Mutating a nanobody against an acyl carrier protein

The target was the acyl carrier protein of Nakaseomyces: MFSRLVPRLATRALIPSTVIARPMLVTPMLMRQYSVKSKDEISQKLIEVVKNFVKGESSQNVTADSKFHKDLGLDSLDTVELIVSIEEEFDTEIPDDVADRLTSIRETIDYLASQKN

The starting nanobody, numbered sequentially along its chain, was: QVQLVESGGGLVQPGGSLRLSCAASGSDISESNNGWYRQAPGKQRELVAHIVSSYRIIYADSVKGRFTISRDNAKNTVYLQMNSLKPEDTAVYYCNERQFIRLGYGGYGGILYESWGQGTQVTVSS

Predicted structure:
């Protein structure tokens, strides 16, 4: 076995005994076959990423206009972790000065749409 | 199992410097998010600095420009360099490690693994 991930819902970790290695196959990217070509596609995908990130009560209110702190209760560490997750999901890089000013899903959609090439 | 051991706390005069160390075992800090929190008496624990990825770092506004977080992957150790210390920096400083592992490709949930050290006292007084 080449991955030892033991996934559980996000919770306060007590003593993790394993660390998952990255998938050893590059095929996961190919299986997705994602082409992020429109704001609608970006919006749908981004909302899904954020819903999975926030889990629980906050995930029920995730919309394209949700603000990370005000509406979703994310603090600054949460927001940076979310941005890293977004970079991974969209296979892109968000510069620090942009990341610092992204405060909502809408702003992130607009940024990602402006960066697709 | 992950273990985090802090060291380097102590008593220092205002304007002075300290360097905290957090030695990790049972995890690879190059693959996790590591940082520092602090808790003053009667207050809630608050974020001080955190490394989120190989290049993203967060600082609390109150410490920006004075504190620097870094890591040495070969020693599996995270550092907090604290300069220009003020009495309001007096607190117990805790090392923290977080790893958020996504479930599958589409992100249908995740697992947050989080570990804390025992804390090291920093006292800034004249």
């Amino acid at each position: 076995m080449f991955s030892r991930l033991v996934p559980r819902l996000a919770t306060r970790a007590l003593i993790p005994s394993t660390v998952i290695a990255r998938p050893m196959l590059v095929t996961p990217m190919l299986m997705r076959q994602y082409s992020v070509k429109s704001k609608d596609e970006i919006s749908q995908k981004l909302i899904e990423v954020v819903k999975n990130f926030v889990k629980g009560e906050s995930s029920q209110n995730v919309t394209a206009d949700s603000k990370f702190h005000k509406d979703l209760g994310l603090d600054s560490l949460d927001t940076v972790e979310l941005i890293v997750s977004i970079e991974e999901e969209f296979d892109t890089e968000i510069p620090d000065d942009v990341a610092d000013r992204l405060t909502s899903i809408r702003e992130t959609i607009d940024y990602l749409a402006s960066q697709k090439n | 199992q992950v273990q985090l051991v802090e060291s380097g706390g102590g008593l220092v005069q205002p304007g002075g410097s300290l360097r905290l160390s957090c030695a990790a075992s049972g995890s690879d800090i190059s693959e996790s998010n590591n940082g520092w929190y602090r808790q003053a008496p009667g207050k809630q624990r608050e974020l001080v600095a955190h490394i989120v990825s190989s290049y993203r770092i967060i600082y609390a506004d109150s410490v920006k420009g004075r504190f620097t977080i870094s890591r040495d992957n070969a020693k599996n150790t995270v550092y907090l360099q604290m300069n220009s210390l003020k009495p309001e920096d007096t607190a117990v400083y805790y090392c923290n490690e977080r790893q958020f592992i996504r479930l599958g490709y589409g992100g249908y949930g995740g697992i947050l693994y989080e570990s804390w050290g025992q804390g090291t006292q920093v006292t800034v007084s004249s």

All structures and outcomes here were computed rather than measured, with each change in binding reflecting how a prediction rated the variant's interface.

Trial 1 combined I58→Q in CDR2 with E114→M in CDR3, and predicted binding was reduced. I58 had rested against the target's L77 and V80, while E114 had no lasting contact. The variant could not be placed reliably. A polar amide may suit that hydrophobic patch poorly, although the two mutations were not tested separately.

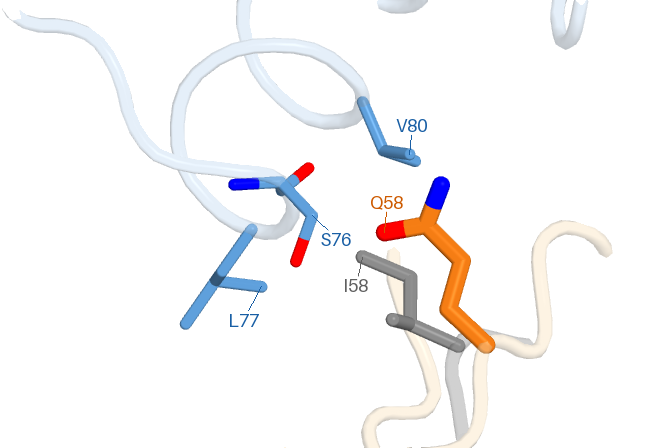
I58→Q laid onto the earlier pose near target S76, L77 and V80, with the old side chain gray, the new one orange and target residues blue. Each close-up shows one of several predicted models, with close polar atoms joined by dashes; the text goes by what most predictions agree on, which may be fewer bonds.

Trial 2 made G110→P in CDR3, and predicted affinity increased greatly. The glycine had made no stable contact, whereas proline lay against the target's K55. The pose shifted, bringing binder Y55 and R56 onto target V84 and binder F100 onto E81, while R102 lost its salt bridge to target E89. Proline restricts the backbone and may have held the loop in a favorable shape. This variant became the incumbent, the design to which further mutations were applied.

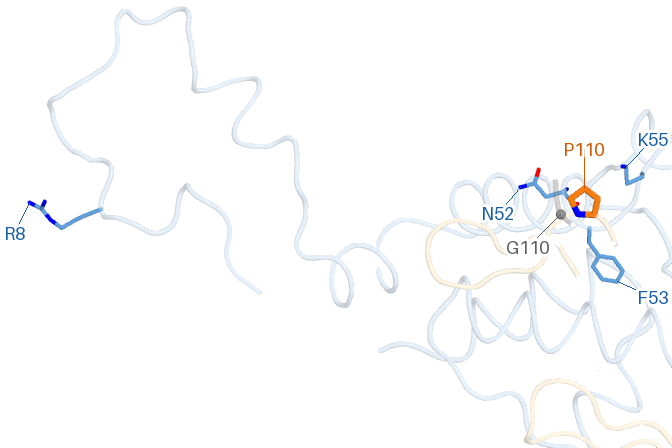
G110→P with target N52, F53 and K55.

In trial 3, Y55→R in CDR2 left predicted binding essentially unchanged. Tyrosine had touched the target's V84 and E87 and hydrogen-bonded to E87. Arginine stayed against V84 and formed salt bridges with E87 and E88, apparently an even trade. The incumbent kept Y55.

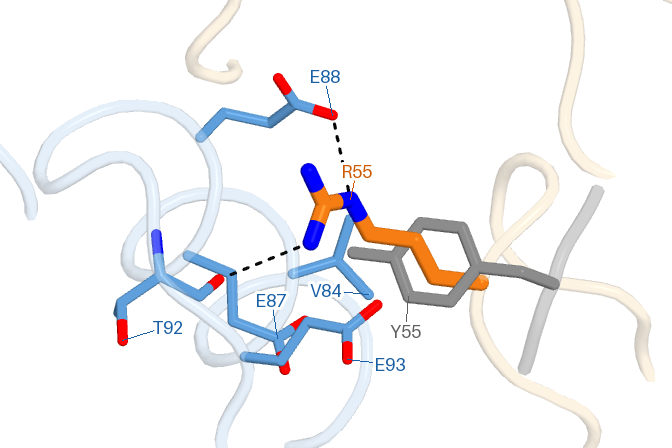
Y55→R with target V84, E87 and E88.

Trial 4 joined Y55→K to the CDR3 mutations R102→E and Y108→N. Predicted affinity decreased. In a shifted pose, the lysine only grazed target E87 and E93, and E102 could not replace the salt bridge from R102 to target E88. Y108 had covered the target's F53, E81, V84 and S85, with a backbone hydrogen bond to S85, but asparagine kept none of this. Any of these losses could have contributed, and the variant was dropped.

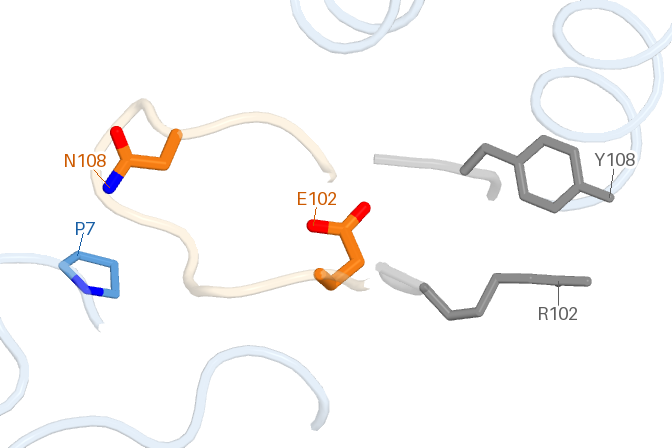
Y108→N and R102→E near target P7, with the old binder laid onto the new pose.

Trial 5 introduced L103→G, P110→R and L112→A, all in CDR3, and predicted binding was sharply reduced. Position 103 lost its contact with target N52, R110 lay against F53 instead of K55, and position 112 had no steady partner before or after. As the pose moved, binder R98 gained a salt bridge to target D75, but Y108 left F53, E81 and V84. A rearranged loop may thus have displaced a residue that was not itself mutated. The incumbent stood.

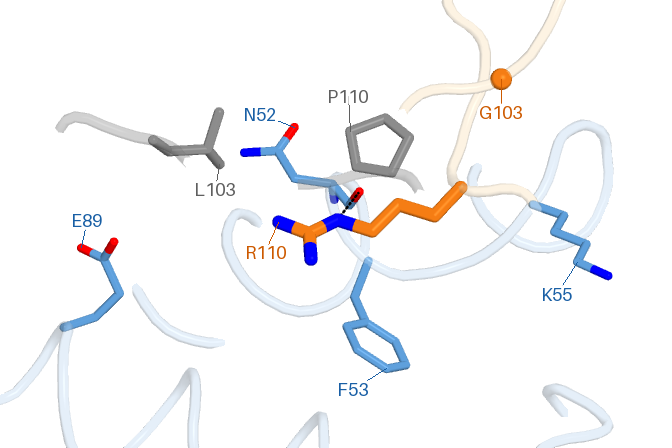
P110→R and L103→G with target N52, F53, K55 and E89.

Trial 6 paired S53→T in CDR2 with Y108→P, giving a large decrease in predicted affinity. S53 had only brushed the target's V84 and E88, whereas Y108 had a broad footprint. No dependable pose emerged. Proline lacks both an aromatic ring and a backbone NH, which makes position 108 the likelier cause, though not an isolated one. Neither mutation was kept.

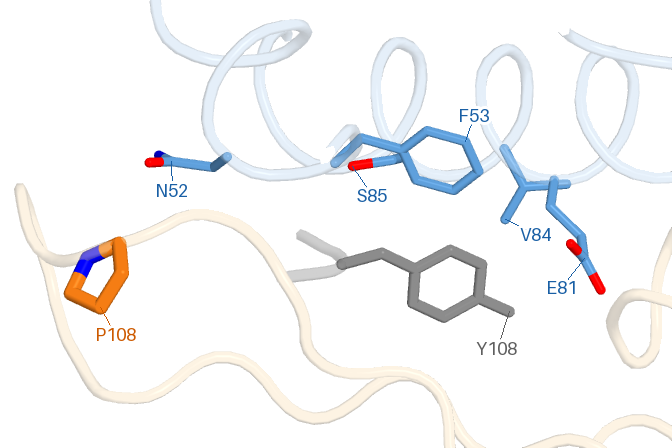
Y108→P laid onto the earlier pose near target F53, E81, V84 and S85.

Trial 7 tested Y55→F alone, and predicted binding was reduced. Removing the hydroxyl eliminated the hydrogen bond to target E87, and the ring no longer stayed against V84 or E87. Together with the tolerance for arginine, this suggested that the position needed a polar tip able to engage the nearby glutamates. Tyrosine remained.

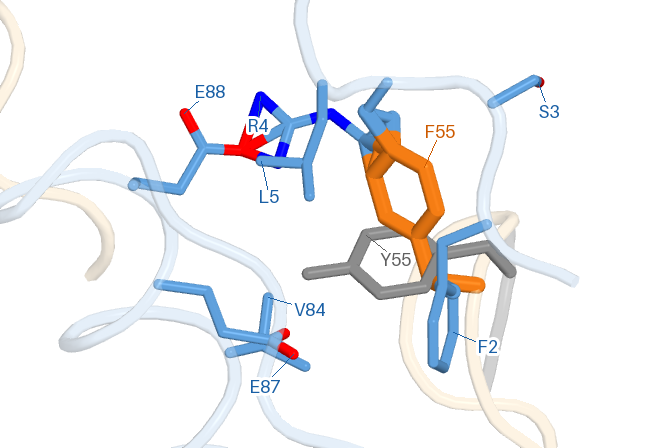
Y55→F with target V84, E87 and E88.

With R56→L in CDR2, trial 8 greatly decreased predicted affinity. The arginine had lain across the target's V80 and V84, formed salt bridges with E87 and D96, and hydrogen-bonded to the backbone of I94. Leucine can offer a hydrophobic surface but none of those polar interactions, and the variant had no trustworthy placement. R56 appeared to be an anchor and was retained.

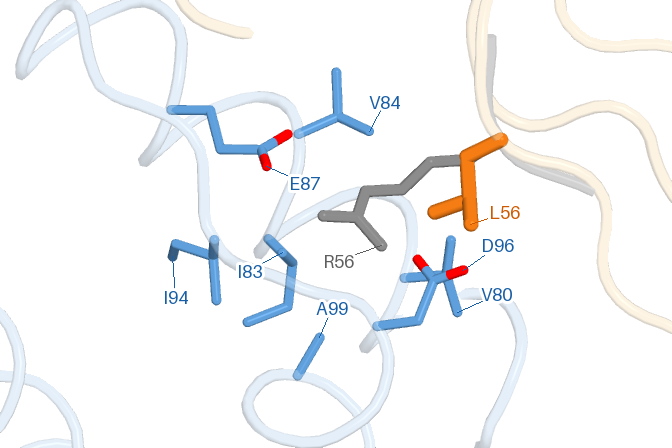
R56→L laid onto the earlier pose near target V80, V84, E87, I94 and D96.

Trial 9 made F100→H and Y108→F in CDR3, and predicted binding was improved. Histidine preserved the contacts with target F53 and E81 and added a hydrogen bond to E81. F108 still lay against F53, E81 and V84 and kept the backbone hydrogen bond to S85, so the tyrosine hydroxyl seemed dispensable. The new bond from H100 is a plausible source of the gain, but only the pair was tested. Both mutations entered the incumbent.

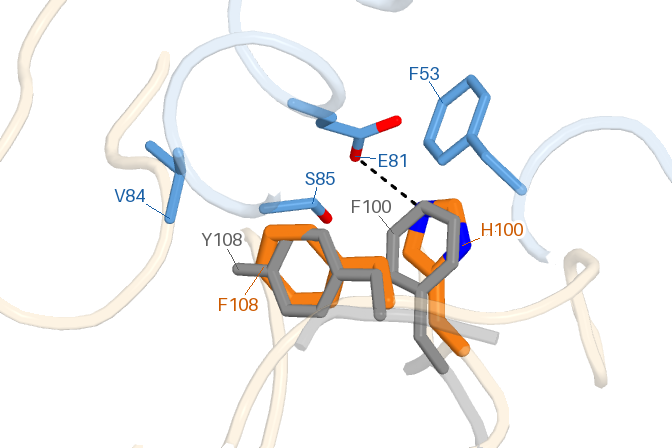
Y108→F and F100→H with target F53, E81, V84 and S85.

Trial 10 combined R56→H with P110→I. Predicted affinity decreased steeply. H56 still touched target V80 and V84 and hydrogen-bonded to D96, but the salt bridges and the bond to the I94 backbone were gone, as might be expected of a shorter, mostly neutral side chain. I110 met F53 instead of K55. The pose shifted, separating binder Y55 from target V84 and L103 from N52. The variant was discarded.

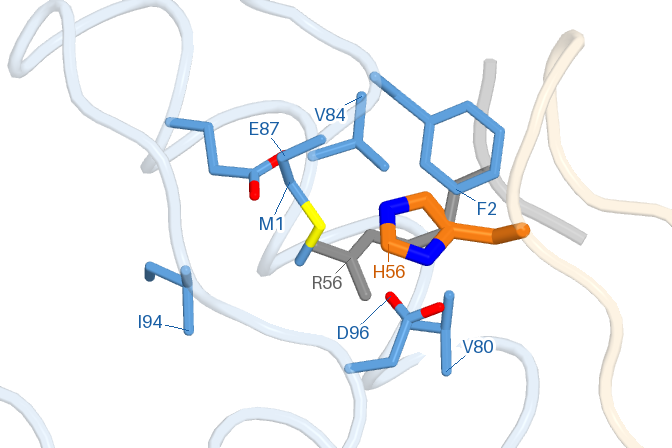
R56→H with target V80, V84, E87, I94 and D96.

In trial 11, the reversions H100→F and F108→Y accompanied P110→Y, and predicted binding was greatly reduced. F100 kept its contacts with target F53 and E81 but could not hydrogen-bond to E81. Y110 bonded to target S85, Y108 lost its hold, and binder Y55 and R56 slid off V84 in the altered pose. F100 and Y108 had both been well seated after trial 2, which pointed to the replacement of proline as the disruption. The incumbent was retained.

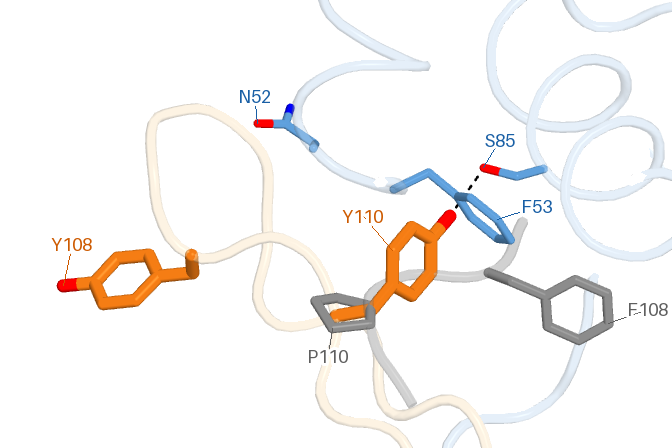
F108→Y and P110→Y near target N52, F53 and S85, with the old binder laid onto the new pose.

Trial 12 brought Y55→R together with L103→T and Y105→G in CDR3, and predicted affinity increased. R55 lay against target V84 and E88 and formed salt bridges with E87 and E88. Threonine exchanged the leucine's contact with N52 for a hydrogen bond to E89, while glycine gave up most of the tyrosine's contact with E88 and E89. Binder I58 also gained contact with target L77, and F108 with S85. Y55→R had been neutral alone in trial 3, so the gain may have depended on its companions or on the newer background. All three were carried forward.

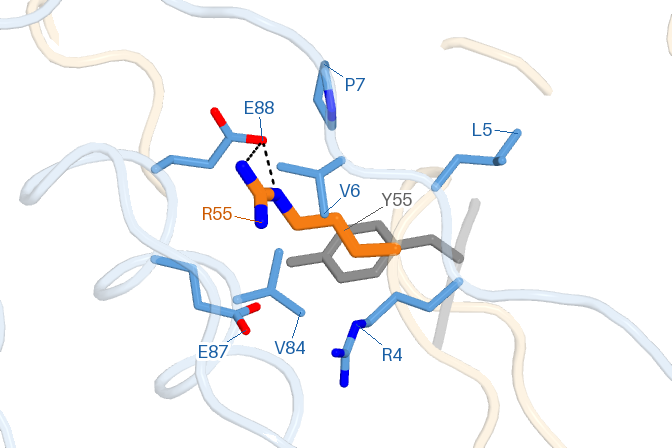
Y55→R with target V84, E87 and E88.

Trial 13 made I58→Y along with G105→K and G106→K in CDR3. Predicted binding was reduced. Tyrosine kept the contacts with target S76 and V80 but lost L77, which binder L47 now touched. K105 found no regular partner, while K106 lay against target E88 and formed a salt bridge with D91. Binder T103 lost its hydrogen bond to E89. Added positive charge was evidently not sufficient here, even beside acidic residues, and the incumbent stayed.

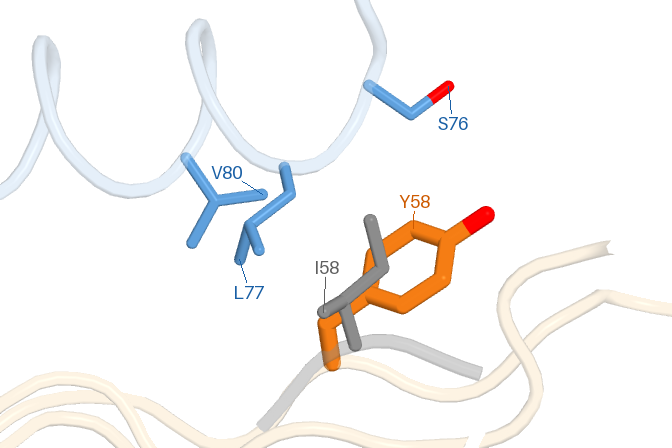
I58→Y with target S76, L77 and V80.

Trial 14 combined N33→V in CDR1 with H100→K and G107→N in CDR3, and a large decrease in predicted affinity followed. Valine touched target E81 but could not reproduce the asparagine's hydrogen bond. K100 formed a salt bridge with E81 but lost F53, and N107 merely skimmed E89. The pose moved, pulling binder R55 away from V84 and E88. The new charge pair apparently could not offset these losses, and nothing was kept.

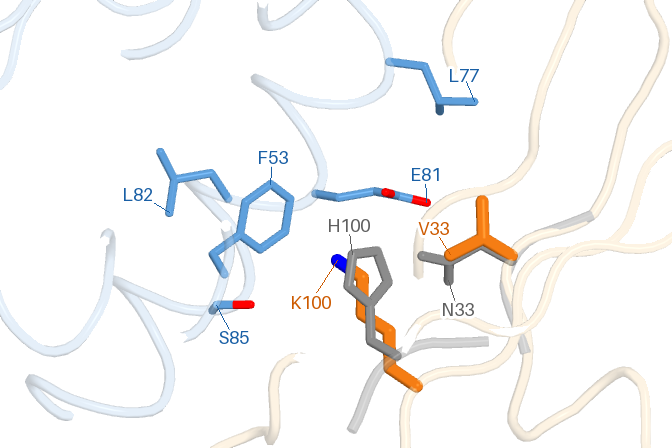
H100→K and N33→V near target F53 and E81, with the old binder laid onto the new pose.

Trial 15 made R56→N alone, which reduced predicted binding. Of the arginine's partners on the target, asparagine retained only V84. The pose shifted, and neighboring binder R55 lost its contact with V84 and its salt bridge to E87. As with leucine and histidine, the replacement seemed to lack the reach and charge needed to link E87, D96 and the I94 backbone. R56 stayed in place.

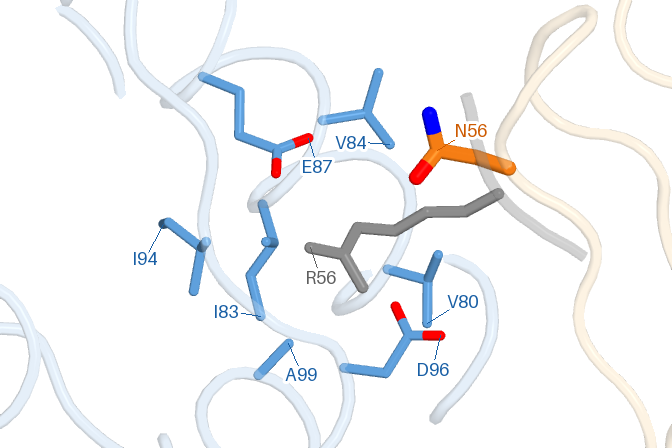
R56→N with target V80, V84, E87, I94 and D96.

Trial 16 paired F108→R with the reversion P110→G, and predicted binding was strongly reduced. Arginine abandoned the ring's site on target F53, E81 and V84, making only glancing contact with S85, E88 and E89. Binder R55 left V84 and E88 as the pose changed. P110 itself had only lightly touched the target in this incumbent, consistent with a role in shaping the loop. The two effects could not be separated, and both mutations were rejected.

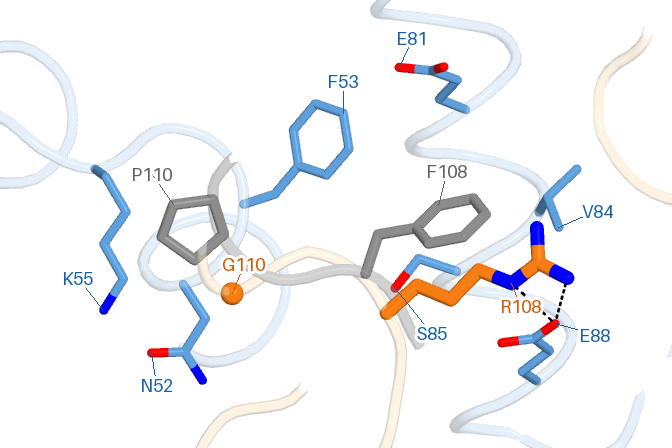
F108→R and P110→G with target F53, K55, E81, V84 and S85.

Trial 17 introduced R55→K, I57→L and G105→N, with no appreciable change in predicted affinity. The lysine kept the contact with target V84 and the salt bridge to E88, though not the one to E87. Position 57 in CDR2 remained without a steady partner, while N105 hydrogen-bonded to target E89. Gains and losses may have balanced. Lysine was therefore tolerable at position 55 in this setting, but the incumbent was not replaced.

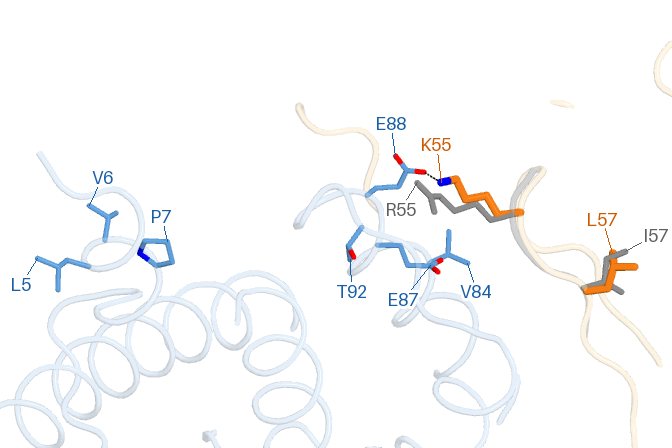
R55→K and I57→L with target V84, E87 and E88.

In trial 18, N33→K and R55→L greatly decreased predicted affinity. K33 touched target E81 but, despite its charge, formed no salt bridge to replace the asparagine's hydrogen bond. L55 lost the contacts with V84, E87 and E88, echoing the behavior of phenylalanine there, although binder S53 now met V84. Either mutation could have been costly, and neither was adopted.

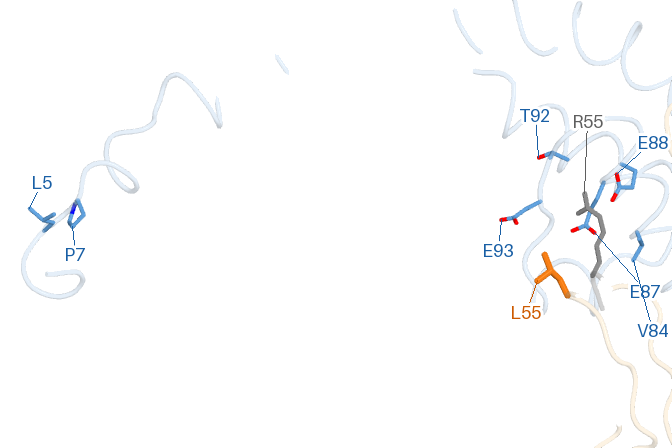
R55→L with target V84, E87 and E88.

The best design was the incumbent from trial 12, carrying Y55→R, F100→H, L103→T, Y105→G, Y108→F and G110→P. Its modelled interface was confident, and its predicted binding was greatly improved over the start.

Its sequence was: QVQLVESGGGLVQPGGSLRLSCAASGSDISESNNGWYRQAPGKQRELVAHIVSSRRIIYADSVKGRFTISRDNAKNTVYLQMNSLKPEDTAVYYCNERQHIRTGGGGFGPILYESWGQGTQVTVSS

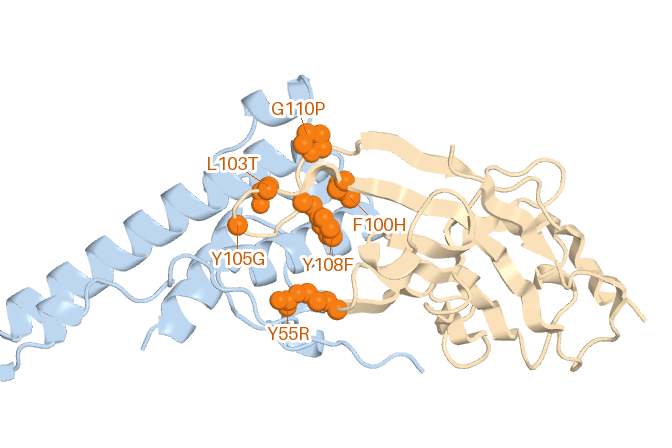
The final complex, with the target pale blue, the binder pale orange and side chains that differ from the start as orange spheres.

The predictions favored a binder that covered the target's exposed hydrophobic residues while pairing with the acidic ones around them. In CDR2, H50, V52 and I58 together covered target L77, V80 and V84, and arginine at 56 reached E87, D96 and the I94 backbone. Position 55 suited a long side chain with a hydrogen-bond donor at its tip, whether arginine, tyrosine or, in one setting, lysine. Target E81 was met by hydrogen bonds from binder N33 and H100 and by a salt bridge from R98, which also paired with D78. In CDR3, the favored design had rings at 100 and 108 against target F53, a small polar residue at 103 bonding to E89, and proline at 110, probably to shape the loop.

The predictions disfavored replacing R56 or placing a purely hydrophobic residue at 55. Every variant that gave up N33, I58, P110 or the aromatic ring at 108 also fared worse, although those mutations always came in combination. Extra positive charge was no general remedy on this acidic surface, and was best placed where it could reach a carboxylate without disturbing the surrounding contacts.